Mutating a minibinder against flagellar assembly factor FliW

The target is the bacterial flagellar assembly factor FliW: MKIQTDYYGEVEYDQEDLVTISGGFFGFSDLTYYLPICLSEDEGSLLLMQSTEQPDIAFVVINPAFLSPDYSPILSQEELACLDVSDSGELSYYALCVIRNNYLENTVNMKCPLAINPKTRKGKQVILENPDYGYRHKISSFPGMLEPPNTDDRSDGYADTAEKKE

The starting design is a 77-residue minibinder: GIFQEFLQFKKKQYRELIERRKEIERMSRKELEELLKAVRYAIRRVEIYVGDDDPELQEIYKELKELRDEVKKRLGQ

The predicted pose of the binder on its target:
């Protein structure tokens, strides 16, 4: 099967790769079918969740355990039943990233993760009750996730292009 | 890195969408409806970043809302 994506152009995928997000991401409840695309070379810690229904809608998500190995969401019994699991530890979690112009200000929403049943590939965005999990944790505050500038990033030219008024 | 590349890609796409403002008078009703849908999704997507100190995204957000309102008026909505 093939879809059009804004970031990667045409992408070929198998139906079993799709994730169904019940009720969609918050603010996008009309979009429920997503294709996860790896953005990082490390085993899917950073994903683009590409809508198969709207080519210009995609969300950058990160596995929160990569940032904080102690991340341990606890879902309500109703949420667990909705996802066909009996325990929060049976689910995979992905947290929405908010990308800033200054990369040191990139944030992750640890409070409202996407929880996915890996067997059924059905997911739901949930709101966690743990007060330690916030909406806007700076990614740079976690060890090993700081993206320092390098010569390639300094030469990407986005600032120069914006100034020249093509 | 990858975060910055994705951000710049999205900014470029939003500017390209805004550029379609020049074509509104020549669009069919179906084309206007498709444009309105794309603009509404772009607005919702950018709203995740509301409160960012990025002046470029704030300007893009303002222009997307202006485009939305102009297309809505053309459609009689």
């Amino acid at each position: 099967m093939k879809i059009q994506t804004d970031y990667y152009g045409e992408v070929e995928y198998d139906q079993e790769d799709l994730v169904t997000i019940s009720g969609g991401f918050f603010g996008f409840s009309d979009l429920t079918y997503y294709l996860p695309i790896c953005l990082s070379e490390d085993e899917g810690s950073l994903l683009l969740m590409q809508s198969t229904e709207q080519p210009d809608i995609a969300f950058v998500v990160i596995n929160p355990a990569f940032l904080s190995p102690d991340y341990s969401p606890i879902l309500s019994q109703e949420e667990l039943a909705c996802l066909d699991v009996s325990d929060s530890g049976e689910l995979s979690y992905y947290a929405l990233c908010v990308i800033r112009n200054n990369y040191l200000e990139n944030t992750v929403n640890m409070k409202c993760p996407l929880a996915i049943n890996p067997k059924t590939r059905k997911g739901k965005q949930v709101i966690l009750e743990n007060p330690d999990y916030g909406y806007r944790h700076k990614i740079s505050s976690f060890p090993g996730m700081l993206e320092p500038p390098n010569t390639d990033d300094r030469s990407d030219g986005y600032a120069d292009t914006a100034e020249k008024k093509e | 890195g990858i975060f910055q590349e994705f951000l710049q890609f999205k900014k470029k796409q939003y500017r390209e969408l805004i550029e379609r403002r020049k074509e509104i008078e020549r669009m069919s009703r179906k084309e206007l409806e498709e444009l309105l849908k794309a603009v509404r999704y772009a607005i919702r997507r950018v709203e995740i970043y509301v409160g960012d100190d990025d002046p470029e995204l704030q300007e893009i957000y303002k222009e997307l809302k202006e485009l939305r309102d102009e297309v809505k008026k053309r459609l009689g909505q």

All structures here are computed, and whether a mutation strengthens, weakens or preserves binding is a prediction rather than a measurement.

Trial 1. The starting design, our first baseline, receives E to N at position 5, Q to H at position 13 and D to I at position 52. Binder E5 sits near the like-charged target D153, Q13 hydrogen-bonds to target D6, and D52 forms a salt bridge with target R100. Together, the mutations are predicted to impair binding. N5 and H13 only graze the target, and I52 has no stable contact. The lost polar pairings may outweigh a new salt bridge from binder K10 to target D6, but no single mutation can be blamed. The baseline stays.

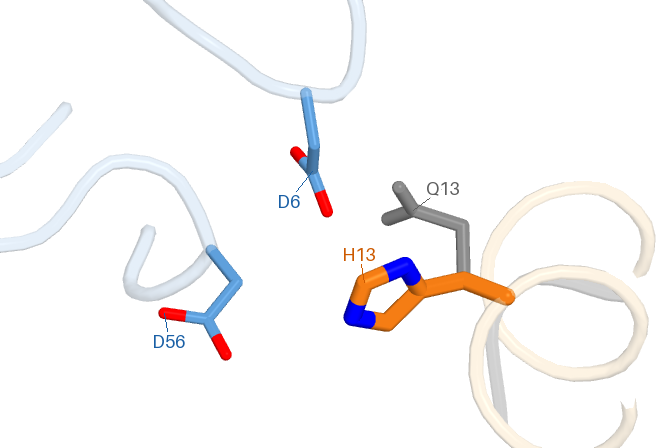
Q to H at position 13 beside target D6 and D56, with the old side chain gray, the new one orange and target residues blue. Here and below, any dashes link polar atoms that lie close in one sampled model; only those that persist from model to model count as bonds in the text.

Trial 2. Q to F at position 13 replaces the first-helix glutamine that hydrogen-bonds to target D6. The variant is predicted to bind more strongly than the baseline. F13 lies against target D6 and D56, and binder K10 again pairs with D6. The broad ring may cover enough of these loops to repay the lost hydrogen bond. This becomes the baseline.

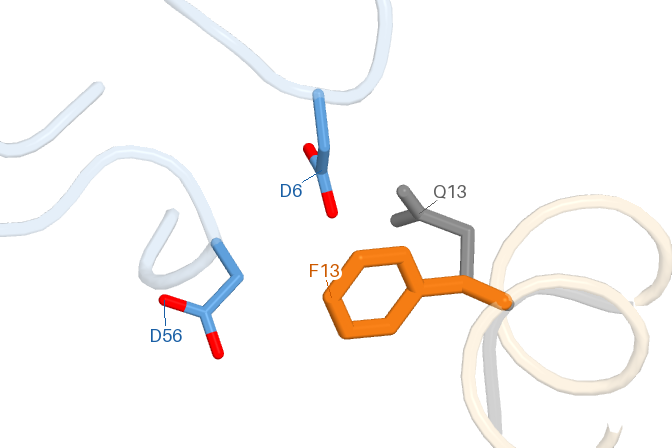
Q to F at position 13, with target D6 and D56.

Trial 3. E to R at position 56 reverses a charge in the binder's third helix, at a residue with no lasting target contact. Predicted affinity falls sharply. R56 makes no lasting contact either, and binder F3 loses touch with target C97. The contacts do not explain so large a drop, and the mutation is discarded.

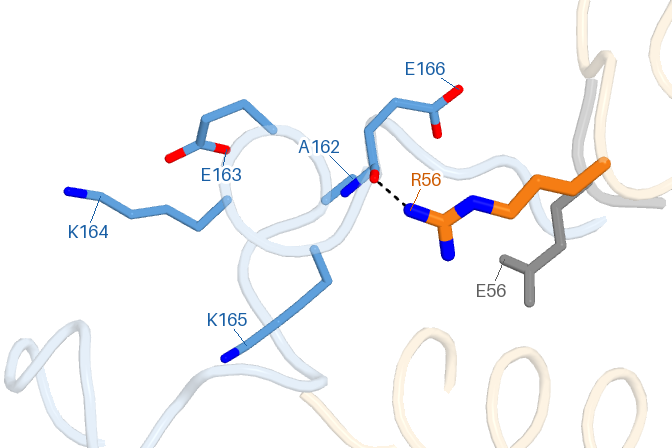
E to R at position 56, with target residues A162 to E166.

Trial 4. R to M at position 45 changes a second-helix residue that rests against target F28 and F59 and hydrogen-bonds to the backbone of target A58. In this binder, the mutation improves predicted binding. M45 keeps both phenylalanine contacts and adds target I57, although the A58 bond and binder K10's salt bridge are lost. This hydrophobic patch probably suits a flexible, uncharged side chain better than arginine. M45 is carried forward.

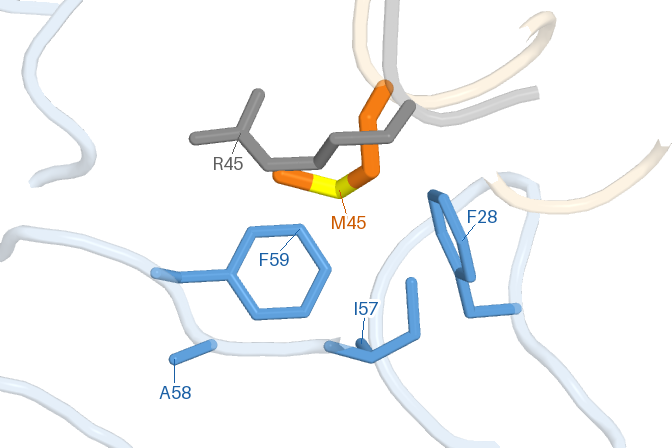
R to M at position 45, with target F28, I57, A58 and F59.

Trial 5. L to Y at position 7 alters a first-helix residue touching target I99 and N101. The variant is expected to bind more strongly than the baseline. Binder Y7 spans target I99, R100 and N101, and binder K10 regains its salt bridge, while binder D53 slips off R100. A large ring with a polar tip plausibly fits this partly greasy, partly polar loop. The tyrosine joins the baseline.

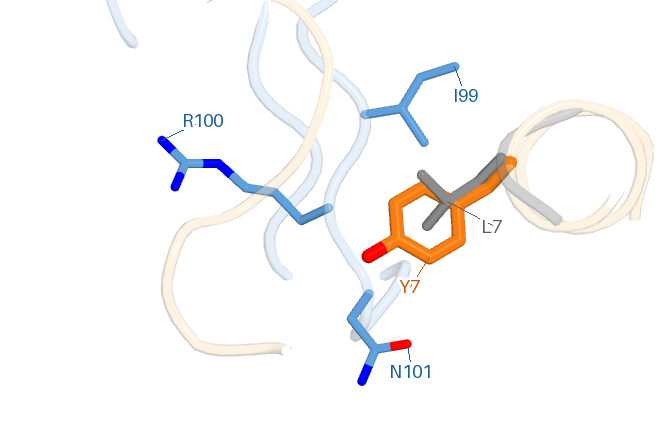
L to Y at position 7, with target I99, R100 and N101.

Trial 6. The mutations are F to L at position 3, Q to V at position 4 and Y to K at position 41. Binder F3 nestles among target L46, V60, C97 and I99, and Q4 hydrogen-bonds to the backbone of target R100 and N101. Binder Y41 touches target F28, L31, Q54 and I57 and hydrogen-bonds to D30. Computed affinity falls steeply. L3 no longer reaches C97 or I99, V4 cannot make the hydrogen bonds, and K41 forms a salt bridge with D30 but gives up F28 and L31. Removing both aromatic rings is a likely cause, though the effects cannot be separated. None is kept.

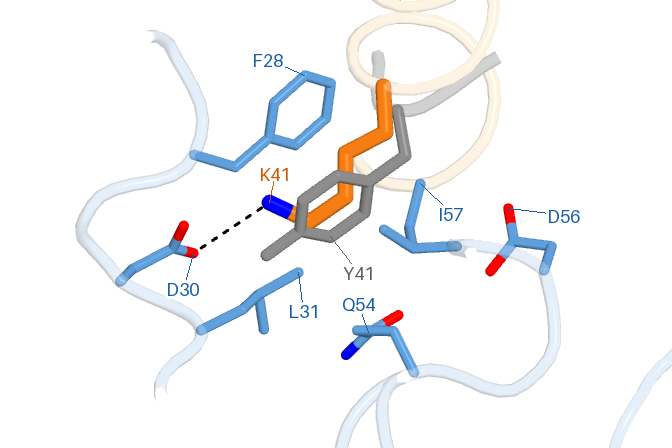
Y to K at position 41, with target F28, D30, L31, Q54, D56 and I57.

Trial 7. Y to Q at position 7 replaces the ring lying along target I99, R100 and N101. The mutation is predicted to impair binding severely. The variant cannot be placed on the target with confidence, so its contacts are unknown. Since tyrosine outperforms leucine and glutamine falls far short, this position probably needs hydrophobic bulk. The baseline keeps its tyrosine.

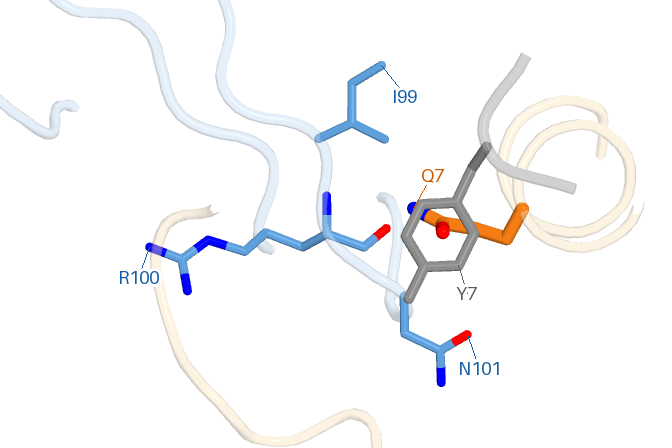
Y to Q at position 7, laid onto the baseline's pose, with target I99, R100 and N101.

Trial 8. The binder receives F to Q at position 13, A to R at position 38 and I to L at position 48. F13 covers target D6 and D56, A38 skims target Q54 and D56, and I48 leans on target F28. The variant is predicted to bind more strongly than the baseline. Q13 restores its hydrogen bond to D6, R38 forms a salt bridge with D6 and lies against D56, and binder L48 makes only light contact. Binder Y49 gains a hydrogen bond to the backbone of target F26, while binder K10 loses its salt bridge. Arginine seems well matched to these acidic loops, but the credit belongs to the set, which is carried forward whole.

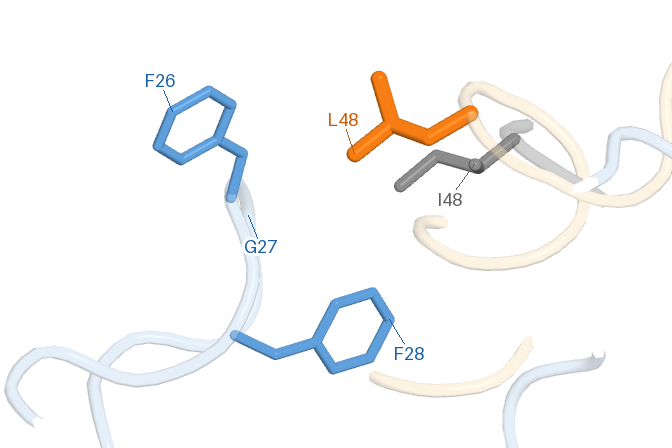
I to L at position 48, with target F26, G27 and F28.

Trial 9. This trial combines K to R at position 37, R to N at position 44, M to E at position 45 and D to S at position 52. Binder K37 touches target Q54, R44 meets target G27 and F28, M45 sits in its hydrophobic patch, and D52 contacts target R100 and N101. Predicted affinity stays about level. R37 hydrogen-bonds to Q54, N44 preserves the old contacts, and E45 keeps target F28 and I57 but not F59. S52 loses contact, and binder R38 leaves target D6 and D56. Gains and losses may cancel, or these contacts may count for little. The baseline is unchanged.

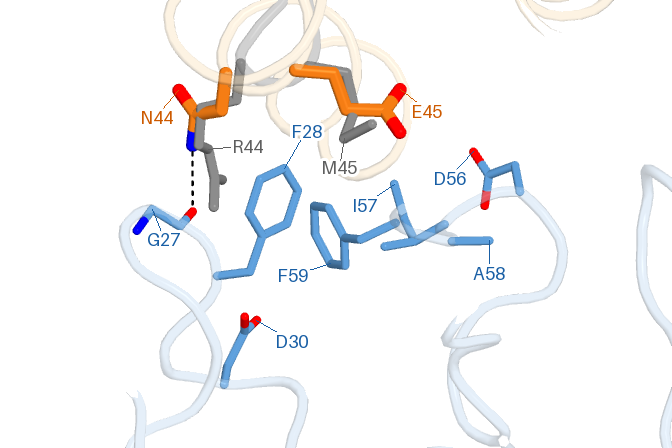
M to E at position 45 and R to N at position 44, with target G27, F28, D30, I57 and F59 among the residues drawn.

Trial 10. The mutations are I to P at position 2, K to R at position 37, V to I at position 50 and L to M at position 57. Binder I2, K37 and V50 touch target L39, Q54 and I99 respectively, while L57 has no lasting target contact. Introduced together, they improve predicted binding. P2 reaches target L46 as well as L39, R37 only brushes Q54, I50 stays on I99, and M57 remains out of contact. Binder D53 now meets target R100 and hydrogen-bonds to the backbone of N101 and N102. Proline is comfortable at the start of a helix, and the binder's loop may sit better, but neither effect is isolated. All four enter the baseline.

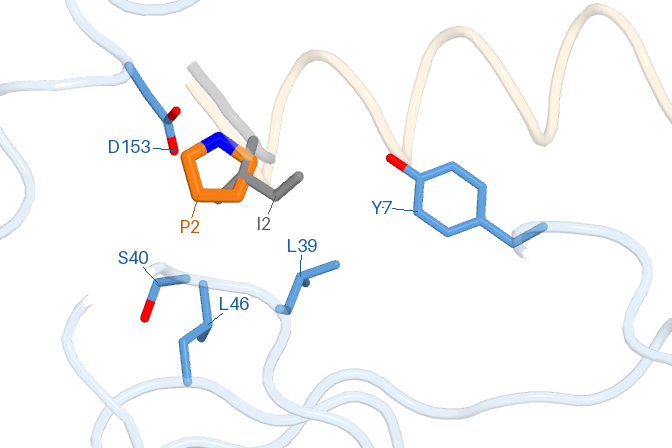
I to P at position 2, with target Y7, L39, S40, L46 and D153.

Trial 11. Q to R at position 13 puts a positive charge where the binder hydrogen-bonds to target D6. The variant is expected to bind about as strongly as the baseline. R13 forms a salt bridge with D6, but binder R38 loses its hold on target D6 and D56. The arginines seem to compete for one acidic site, and Q13 stays.

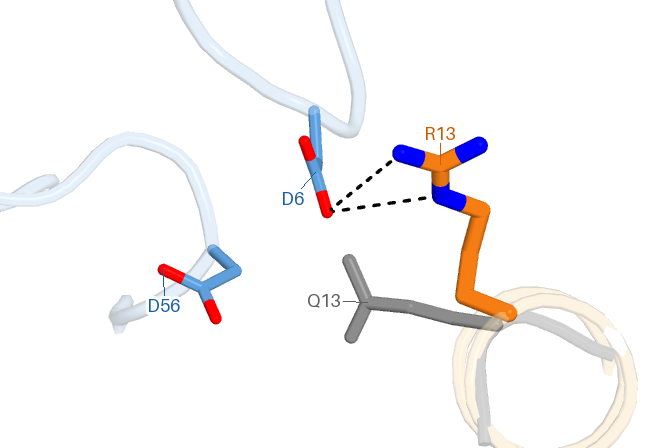
Q to R at position 13, with target D6 and D56.

Trial 12. Q to E at position 4 adds a charge to a binder residue that now only grazes target Y103. Computed affinity holds roughly level. E4 makes the same faint contact, suggesting that this position contributes little in the current pose. The mutation is not kept.

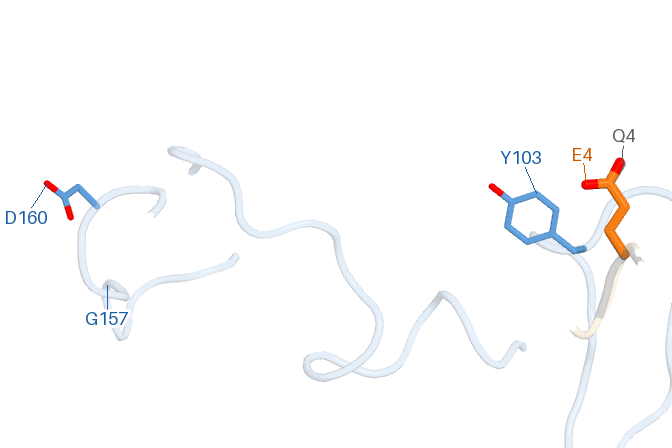
Q to E at position 4, with target Y103, G157 and D160.

Trial 13. G to N at position 1 gives a side chain to the binder's first residue, which lightly touches target D153. The mutation has essentially no effect on predicted binding. N1 rests against target Y103, while binder F3 loses target I99, so one contact may simply offset the other. G1 stays.

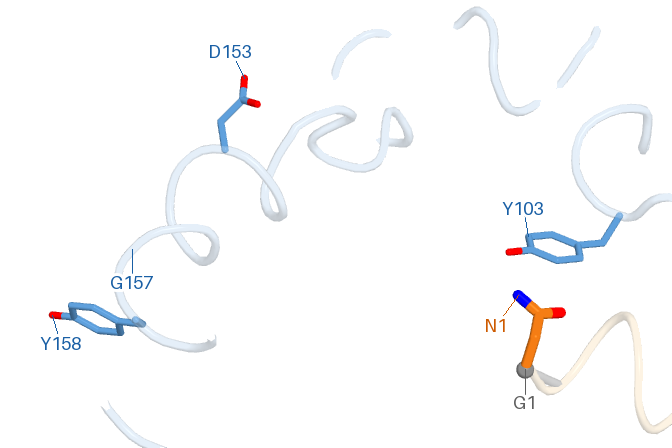
G to N at position 1, with target Y103, D153, G157 and Y158.

Trial 14. R to E at position 37 reverses the charge of a second-helix residue that brushes target Q54. The variant is modelled to bind about as well as the baseline. E37 hydrogen-bonds to Q54, whose neutral amide can partner either charge, which may explain the indifference. R37 is retained.

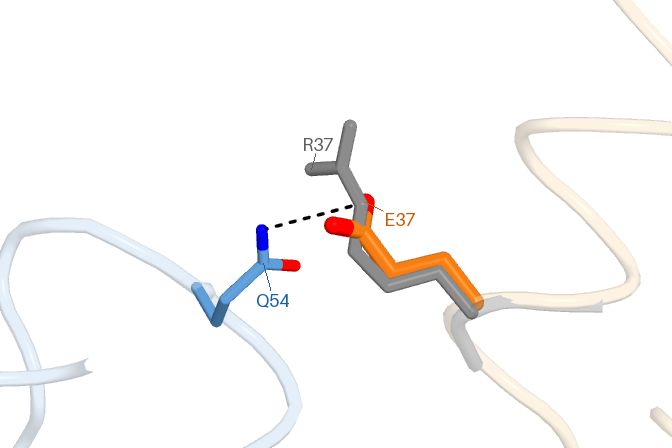
R to E at position 37, with target Q54.

Trial 15. R to N at position 44, now on its own, shortens a binder residue that hydrogen-bonds to the backbone of target G27 and lies against G27 and F28. Predicted affinity stays about level. N44 preserves the hydrogen bond and the F28 contact, though binder R38 no longer rests on target D56. Arginine's length and charge appear dispensable here. The baseline stands.

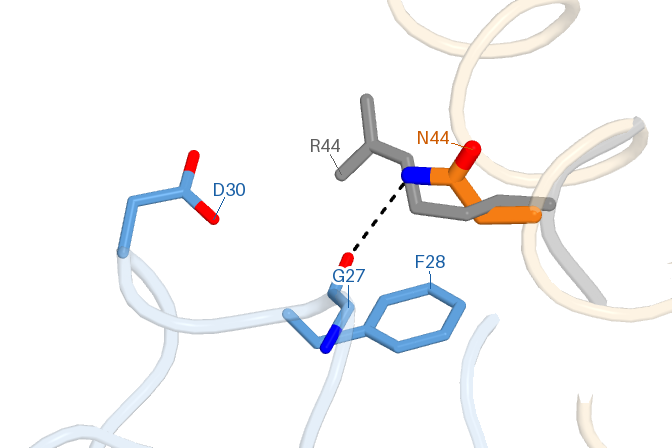
R to N at position 44, with target G27, F28 and D30.

The best design is the one from trial 10, predicted to bind far more strongly than the start, with a confidently modelled interface. It differs from the start by P2, Y7, R37, R38, M45, L48, I50 and M57, position 13 having returned to glutamine.

Its sequence is: GPFQEFYQFKKKQYRELIERRKEIERMSRKELEELLRRVRYAIRMVELYIGDDDPEMQEIYKELKELRDEVKKRLGQ

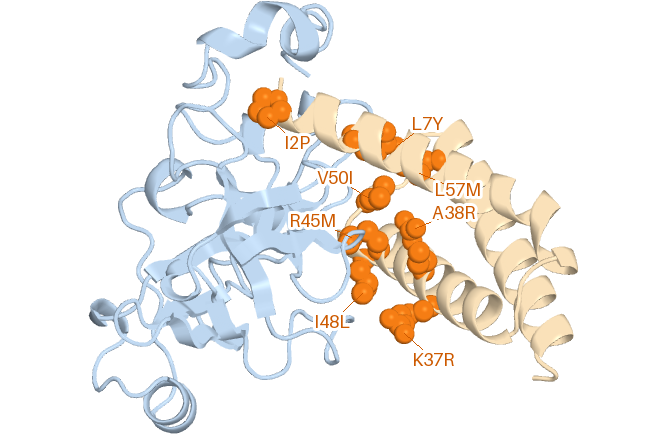
The final complex, with the target pale blue, the binder pale orange and the side chains that differ from the start as orange spheres.

Against FliW, the predictions favor large hydrophobic side chains on both of the binder's contacting helices. On the first, F3 and F6 cover the surface around target V60 and I99, and position 7 does best with tyrosine along target I99 to N101. On the second, Y41, M45 and Y49 gather around target F28, I57 and F59. Single mutations support the choices at 7 and 45, whereas the case for the others rests on modelled contacts or combined mutations.

Around this core, the predictions favor polar groups that meet the target's loops: a hydrogen-bond donor at binder position 44 for target G27, and D53 against the backbone of target N101 and N102. Binder R38 serves the acidic target D6 and D56, and a second arginine at 13 adds nothing. Binder positions 1, 4 and 37 tolerate the single changes tried. The predictions disfavor glutamine at 7, the combined replacement of F3, Q4 and Y41, the set that strips the polar pairings at 13 and 52, and arginine at 56, even though that position makes no lasting contact with the target.